The binder covers a largely hydrophobic surface of a DUF4252 domain-containing protein from Alistipes putredinis, formed by a β-sheet and the helices beside it. It is a 77-residue minibinder with a short N-terminal strand and two helices. All structures and outcomes here are computed, so effects on binding are predictions rather than measurements.

Target sequence: MKKLLFLTLLMLSVVGARAQQPSFIEFFGNYAVREGFTSVELGRRMMQMMTRQAGTDASLAQLLQGISSIRIIVADTLDRDFVAAAREVADKAPYQLLSSLSEEGQTARCYLAEGGRNGESEFLMVTYGPKETVVIDVVGTFDVTEVSRLSSFRPR

Starting binder sequence: MFIAFNDDVSEELRNAAFELIVALIEFILAAANSEEVSREEIMRKLRELLRRTRRFARALRRYRRKVRREARRGEGS

In silico complex, binder last:
Amino acid sequence: MKKLLFLTLLMLSVVGARAQQPSFIEFFGNYAVREGFTSVELGRRMMQMMTRQAGTDASLAQLLQGISSIRIIVADTLDRDFVAAAREVADKAPYQLLSSLSEEGQTARCYLAEGGRNGESEFLMVTYGPKETVVIDVVGTFDVTEVSRLSSFRPR
Amino acid sequence: MFIAFNDDVSEELRNAAFELIVALIEFILAAANSEEVSREEIMRKLRELLRRTRRFARALRRYRRKVRREARRGEGS
């Protein structure tokens, strides 16, 4: 009796302490190891090298300076299950749809999550067509005002 | 297949990553400035971004195959 009650309480404690809703990181981890997908993380050191490679282009260098990481997942085909999985993450809080482009078999959906941990924002793009399905995630302190203007010019 | 980058990747792979990032930024800026940039041009930048993404993915796969071959040769010594 006591041992069964203790195990039940332990199981409830583990469930109650479980993390919040799914995140892009969990989605990325699931697909990063999956056959048919190529994935990469460009971390802080790579972003610093990209900033130096911008050279005297001050505007580009400033934009790159604001990026902490880029994560990319690519499938070399239209993969509808992958699109659906990405959309399940992207179509929920804290992401807000800024823009959706769909022409001639190409679709791009751009999302923004503002004011995350450490004041960083997240730009998430889900894009696909006959030749590929691509998810790109950008984290940084980049100019949210510029990115949020995407929503001003994309009526529903 | 996951690859975390650090500073010992090839120059070819670094240049492909830079070109991808530039195309990404150019697409975002064009789409954010749609009053002055035509929809046709925004779509051209999206297609260019996707082209560079596929090129970068191919370069990553080549790099990974090279690393695996080198690991097998080290095993056989």

Each design makes substitutions in the best binder so far and is compared with it.

## Design 1

With Glu35Trp/Leu60Gln, predicted binding is weaker. On the binder's second helix, Gln60 trades leucine's packing against target Thr38 and Val40 for a hydrogen bond to the Ser39 backbone. Loop residue 35 loses target Phe153. Either loss could matter.

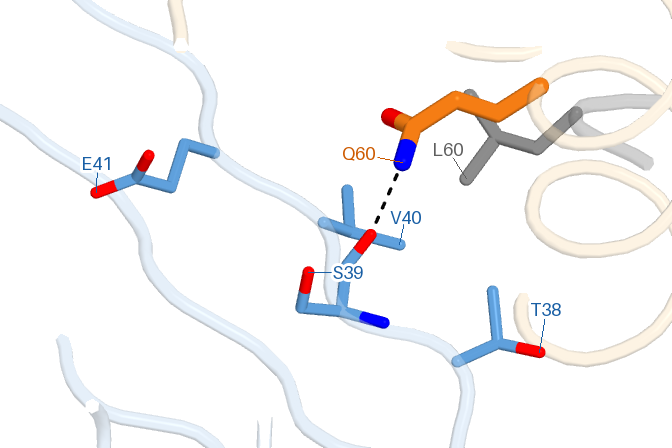
Leu60Gln beside target Thr38, Ser39 and Val40, with the old side chain gray, the new one orange and target residues blue. Dashes in these pictures mark polar contacts in a single prediction; a bond that most other predictions lack is treated as absent in the text.

## Design 2

Leu46Val/Arg54Lys leaves predicted binding about the same. Both second-helix positions keep their partners: Val46 still rests on target Ala108, and Lys54 preserves the salt bridge to target Glu132. The starting design stays.

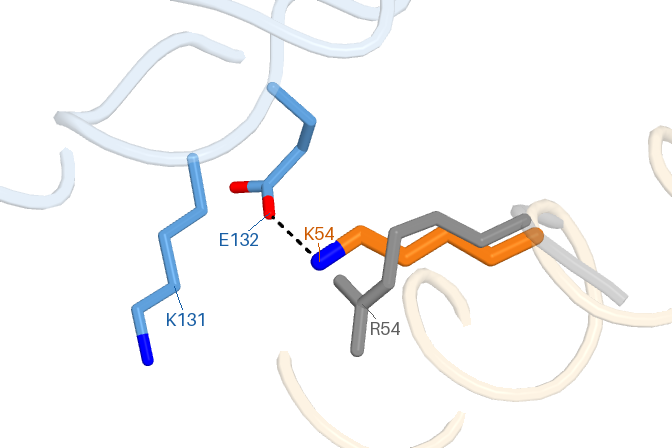
Arg54Lys near target Lys131 and Glu132.

## Design 3

The modelled interface improves with Glu26Ala/Leu29Ile. Position 26, on the first helix, has no stable target contact before or after, and Ile29 only grazes target Leu63 and Ser151. Binder Val22 gains target Leu60, but the contacts offer little explanation. Both substitutions are carried forward.

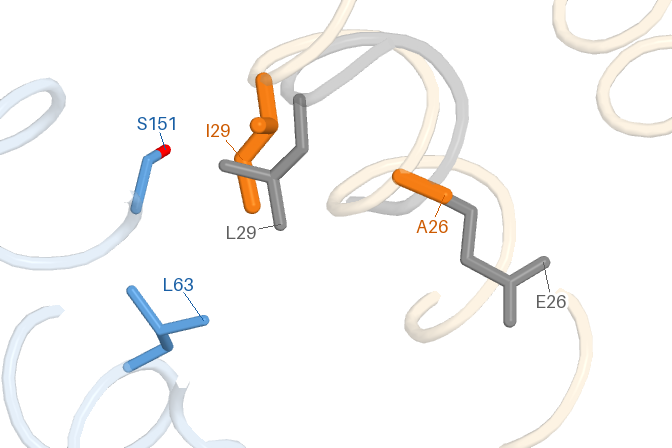
Leu29Ile and Glu26Ala, with target Leu63 and Ser151.

## Design 4

Leu24Met/Arg64Lys is expected to reduce affinity. First-helix Met24 keeps target Ile70 and Ile136 and adds Met125 and Val138, while Lys64 loses arginine's hydrogen bond to the target Ser39 backbone. That loss, or methionine's greater flexibility, may outweigh the added packing.

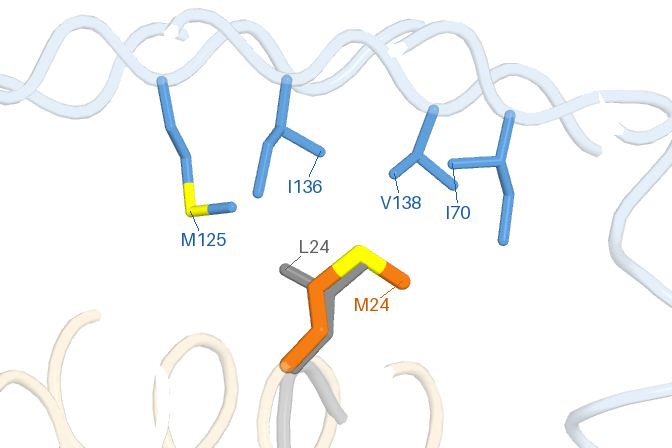
Leu24Met among target Ile70, Met125, Ile136 and Val138.

## Design 5

Arg14Lys/Ile21Met weakens predicted binding. Lys14 packs against target Met49 as arginine does. Further along the first helix, Met21 retains target Met47, Met50 and Ile70 but loses Leu42, so a long, flexible side chain may fit this hydrophobic pocket less well.

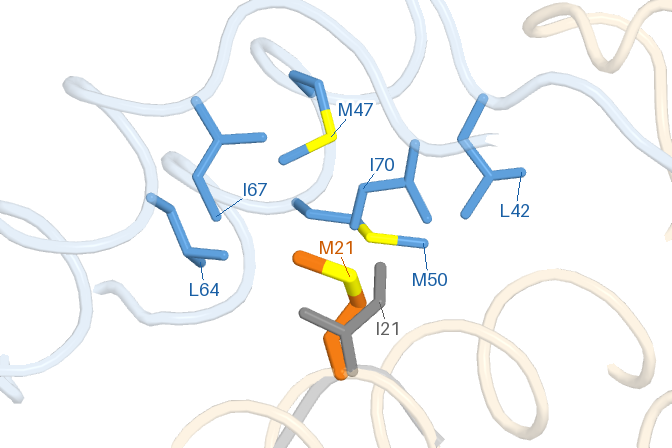
Ile21Met with target Leu42, Met47, Met50 and Ile70.

## Design 6

With Ile28Val/Arg61Leu, the modelled interface deteriorates. Val28 still meets target Phe123. Leu61, on the second helix, can form neither arginine's hydrogen bond to target Thr38 nor its salt bridge to Asp76, which makes it the likelier cause.

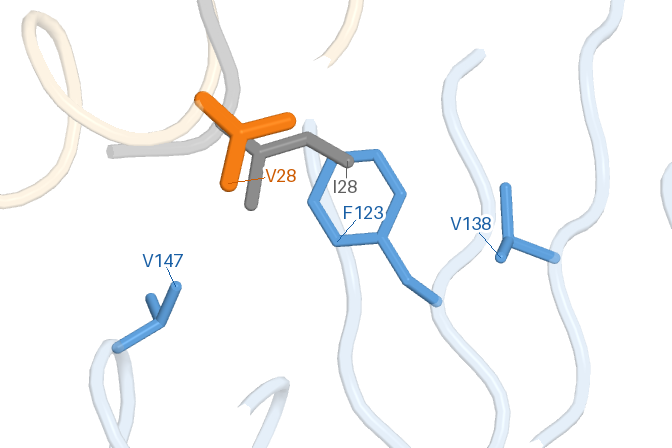
Ile28Val near target Phe123, Val138 and Val147.

## Design 7

Predicted binding is weaker for Phe5Leu/Leu24Val. Loop residue Leu5 loses target Met46, although it keeps Val40 and Leu42 and gains backbone hydrogen bonds. Val24 loses target Ile70 and only brushes Ile136 and Val138, suggesting that it is too short to pack against the sheet.

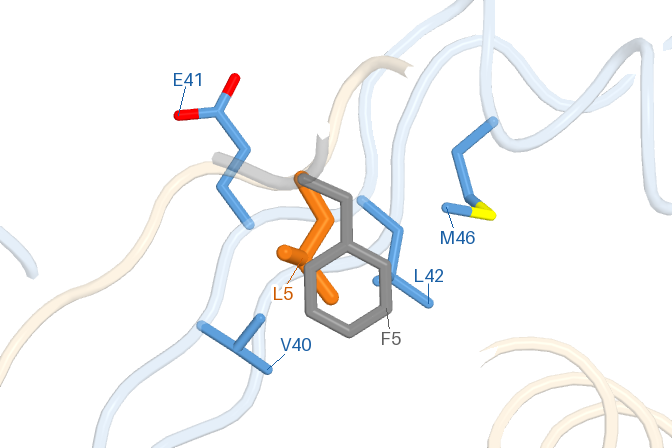
Phe5Leu beside target Val40, Glu41, Leu42 and Met46.

## Design 8

Phe18Ser/Arg39Ser is expected to lower affinity. The first-helix Phe18 ring spans target Met50, Gln53, Ala54 and Leu60, whereas serine reaches only Met50. Binder Ser39 exchanges contacts with target Leu101 and the Ser102 backbone for Phe153. The vacated hydrophobic patch plausibly contributes.

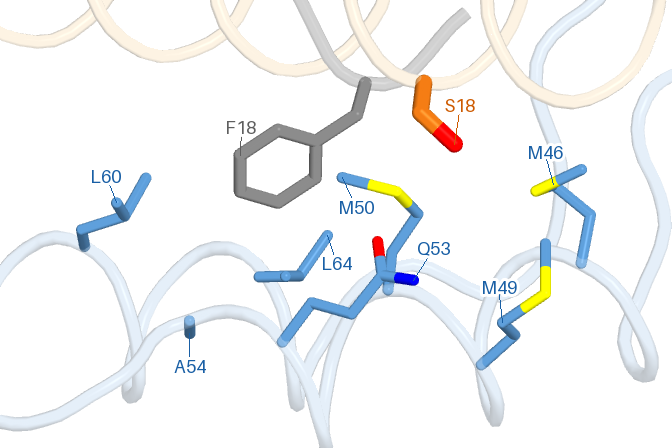
Phe18Ser facing target Met50, Gln53, Ala54 and Leu60.

## Design 9

Phe2Met/Arg54Lys makes no appreciable difference to the modelled interface. Met2, in the binder's strand, loses target Phe28, and Lys54 again holds the salt bridge to target Glu132. Either positive side chain appears adequate there. Neither substitution is kept.

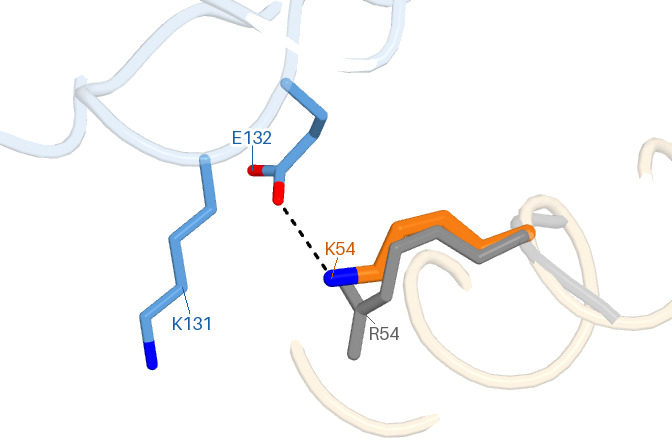
Arg54Lys with target Lys131 and Glu132.

## Design 10

With Leu20Asp/Leu60His, predicted binding is far weaker. Asp20 makes only marginal contact with target Ile72, where leucine packs, and placing a charge against this hydrophobic sheet is probably costly. His60, like glutamine earlier, loses the packing on target Thr38 and Val40.

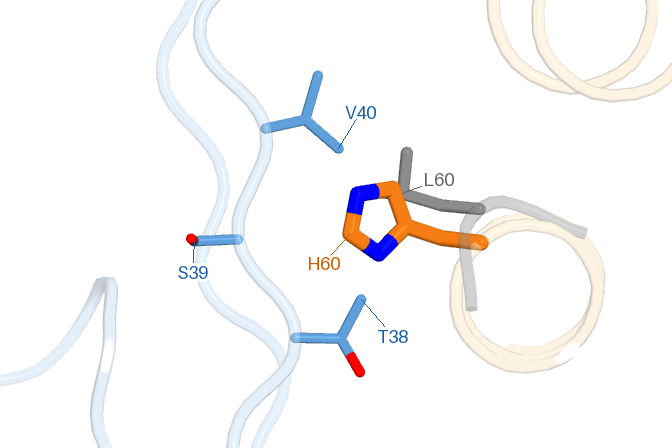
Leu60His beside target Thr38, Ser39 and Val40.

## Design 11

The modelled interface deteriorates sharply with Phe18Asn/Leu50Phe, and the binder shifts position. Asn18, like serine, retains only target Met50. On the second helix, Phe50 keeps target Gln106 but leaves Glu132 and Val134 for Leu101 and Ala108. Lost aromatic packing at 18 and extra bulk at 50 may both contribute.

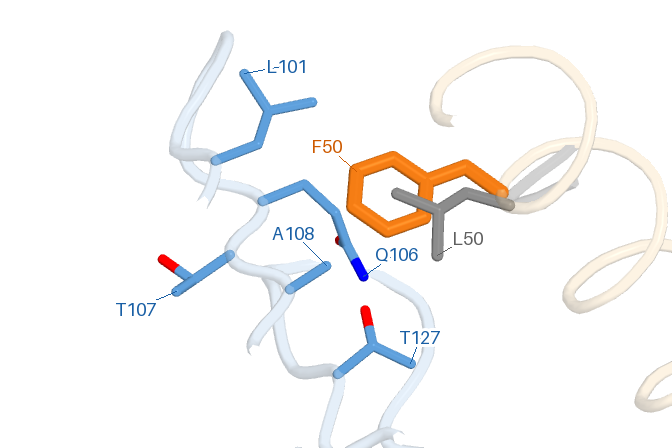
Leu50Phe near target Leu101, Gln106 and Ala108, with the old binder laid onto the new pose.

## Design 12

Ile42Leu/Leu49Phe gives weaker predicted binding. Both sit on the second helix: Leu42 keeps target Leu101, while Phe49 keeps target Met125 and adds Ile136. The ring may crowd the interface, although the contacts do not establish this.

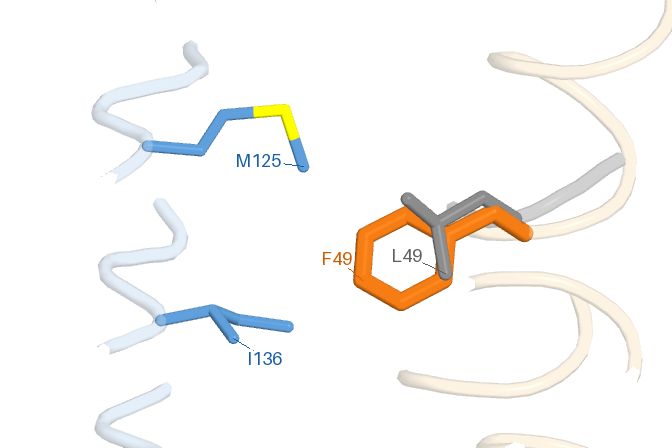
Leu49Phe against target Met125 and Ile136.

## Design 13

Asp7Val/Leu49Ile is expected to reduce affinity. Loop residue 7 gives up a salt bridge to target Arg45 for packing on Met49, while binder Ile49 stays on target Met125. The binder moves and its first helix loses contacts, so the salt bridge may help hold it in place.

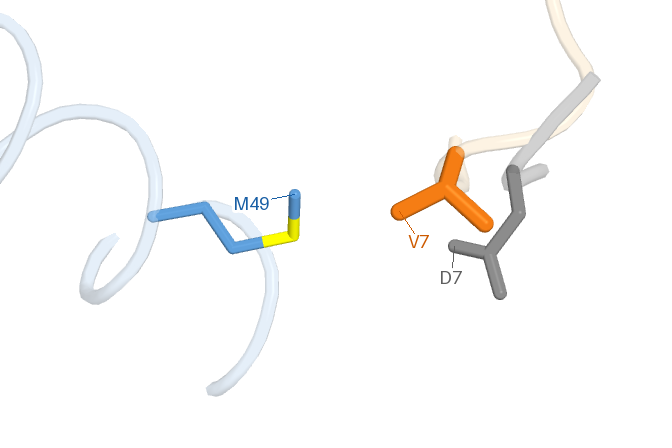
Asp7Val beside target Met49, with the old binder laid onto the new pose.

## Design 14

Predicted binding is essentially unchanged by Val22Ile/Ile42Leu, and neither is kept. First-helix residue 22 switches from target Leu60 to Pro155, and Leu42 still meets target Leu101. Its apparent tolerance here points toward Leu49Phe as the liability in design 12.

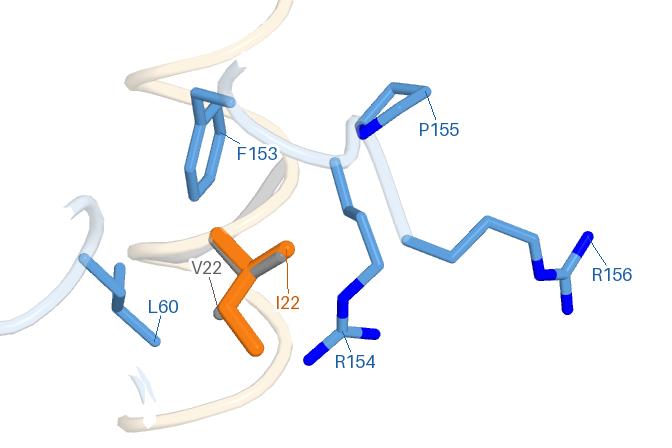
Val22Ile with target Leu60, Phe153 and Pro155.

## Design 15

With Val22Met/Leu50Lys, the modelled interface deteriorates. Met22 keeps target Leu60. Lys50 loses target Gln106, reaches Val74 and hydrogen-bonds to the Lys131 backbone. As with Phe50, the binder shifts, suggesting that leucine helps seat the second helix.

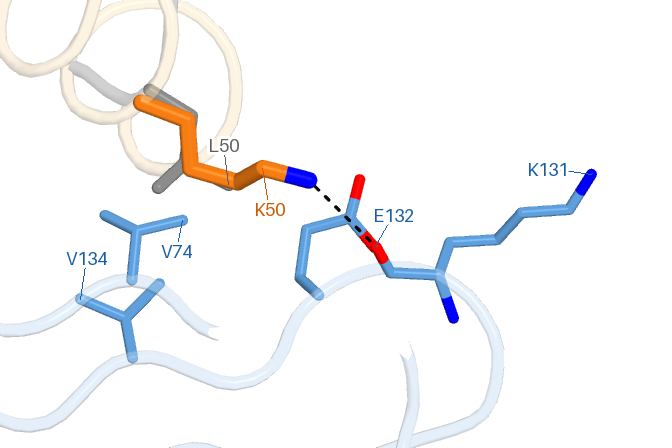
Leu50Lys near target Val74, Lys131, Glu132 and Val134, with the old binder laid onto the new pose.

## Design 16

Ile21Ala/Ala32Lys is expected to enhance affinity. Ala21 only skims the pocket that isoleucine packs into. Position 32 goes from grazing target Val147 to packing on Leu112 and Phe142, presumably through lysine's long aliphatic stem. Binder Ile25 and Ile29 also gain target Phe142, and Ile28 gains Val138. Closer seating of this end of the first helix may explain the gain, though neither substitution is isolated. This becomes the best design so far.

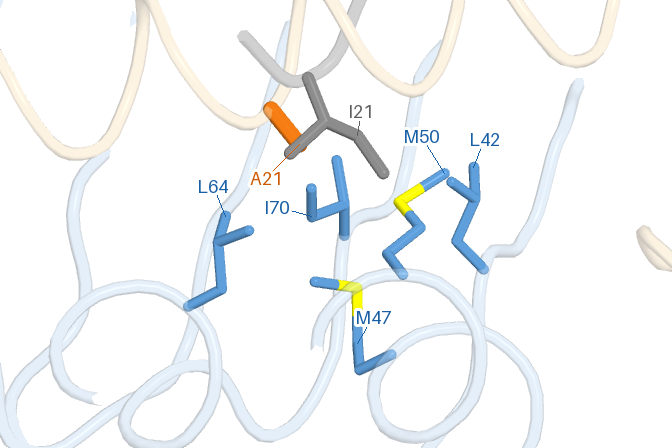
Ile21Ala with target Leu42, Met47, Met50, Leu64 and Ile70.

## Design 17

Ala21Ile/Ile25Leu leaves the modelled interface about as good as before. Ile21 regains packing on target Met47, Met50 and Ile70, and Leu25 adds target Leu64 to Leu63, Ile67 and Phe142, while some sheet contacts disappear elsewhere. Alanine therefore seems inessential at 21, but the best design so far stands.

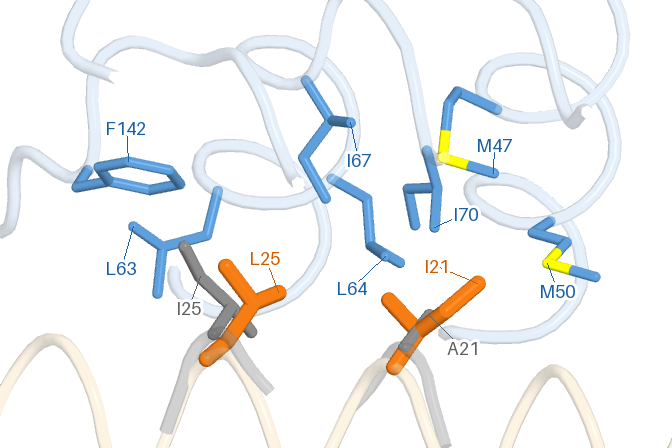
Ile25Leu and Ala21Ile among target Met47, Met50, Leu63, Leu64, Ile67, Ile70 and Phe142.

## Design 18

For Phe2Leu/Arg14Trp, predicted binding holds steady. Leu2 preserves packing on target Phe28, Ser39 and Glu41. Where Arg14 now has no lasting contact, tryptophan covers target Met46, Met49 and Met50 and hydrogen-bonds to Gln53. These additions bring no evident net benefit, and the pair is not kept.

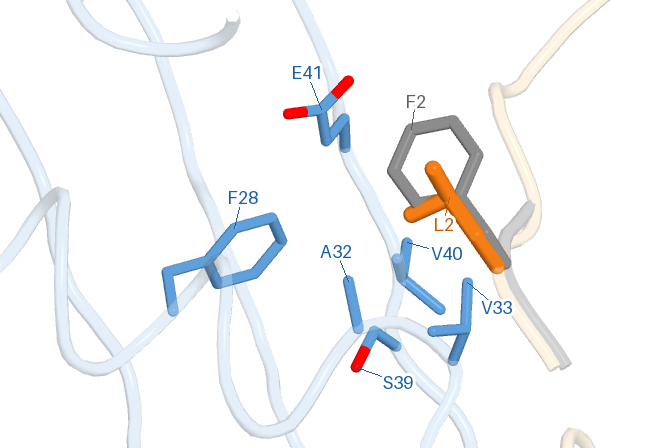
Phe2Leu near target Phe28, Ser39 and Glu41.

## Design 19

Asn15Thr/Thr53Val weakens predicted binding. Thr15 loses a faint contact with target Gln53, and binder Val53 packs on target Val134 as threonine does. The binder shifts, and its Met1 loses backbone hydrogen bonds to target Phe37 and Ser39. The local contacts do not explain this movement.

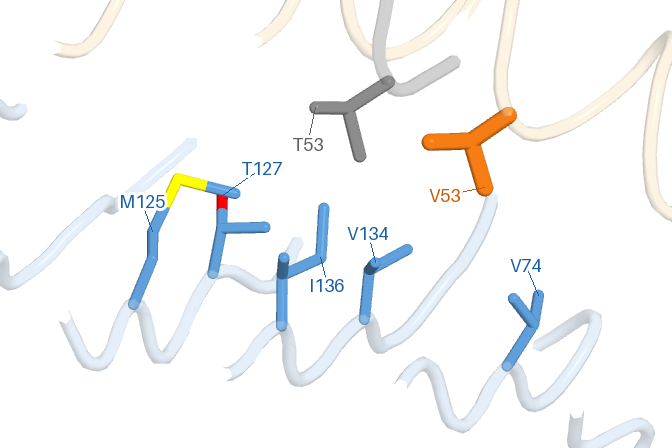
Thr53Val near target Val74, Val134 and Ile136.

## The final design

Design 16 is the best overall, with stronger predicted binding than the start and a confidently modelled interface. It carries Ile21Ala/Glu26Ala/Leu29Ile/Ala32Lys.

Final binder sequence: MFIAFNDDVSEELRNAAFELAVALIAFIIAAKNSEEVSREEIMRKLRELLRRTRRFARALRRYRRKVRREARRGEGS

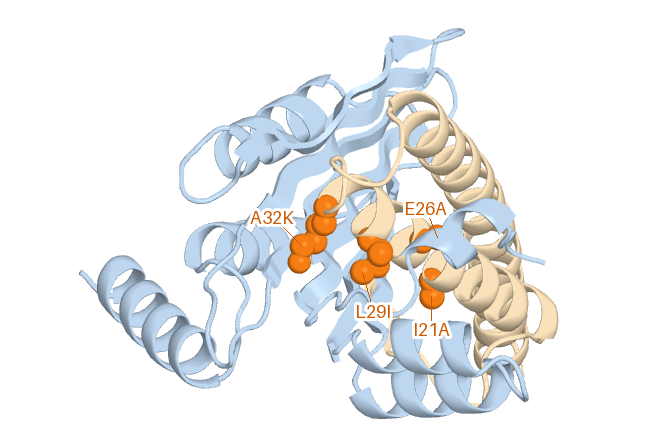
The final complex, with the target pale blue, the binder pale orange and side chains that differ from the start as orange spheres.

## What the predictions favor

Because substitutions come in pairs, these preferences are inferences. The favored binder pairs its N-terminal strand with the target's sheet edge at Phe37, Ser39 and Glu41, and covers the neighboring hydrophobic surface with both helices.

On the first helix, the predictions favor a large hydrophobic residue at 18, here phenylalanine, against target Met50 and Ala54, and leucines at 20 and 24 against the sheet around Ile136. Aliphatic residues at 25, 28 and 29, together with Lys32, gather around target Phe142. Position 21 accommodates alanine or isoleucine.

On the second helix, they favor leucine at 49 and 50 near target Met125, and at 60 against Thr38 and Val40. Positive side chains suit the acidic rim: arginine or lysine at 54 near target Glu132, and arginines at 61 and 64 near Asp76.

The changes to avoid are polar or charged residues at binder positions 18, 20, 50 and 60, aromatic bulk at 49 and 50, and a longer or shorter side chain at 24. Additional contacts alone do not reliably strengthen predicted binding.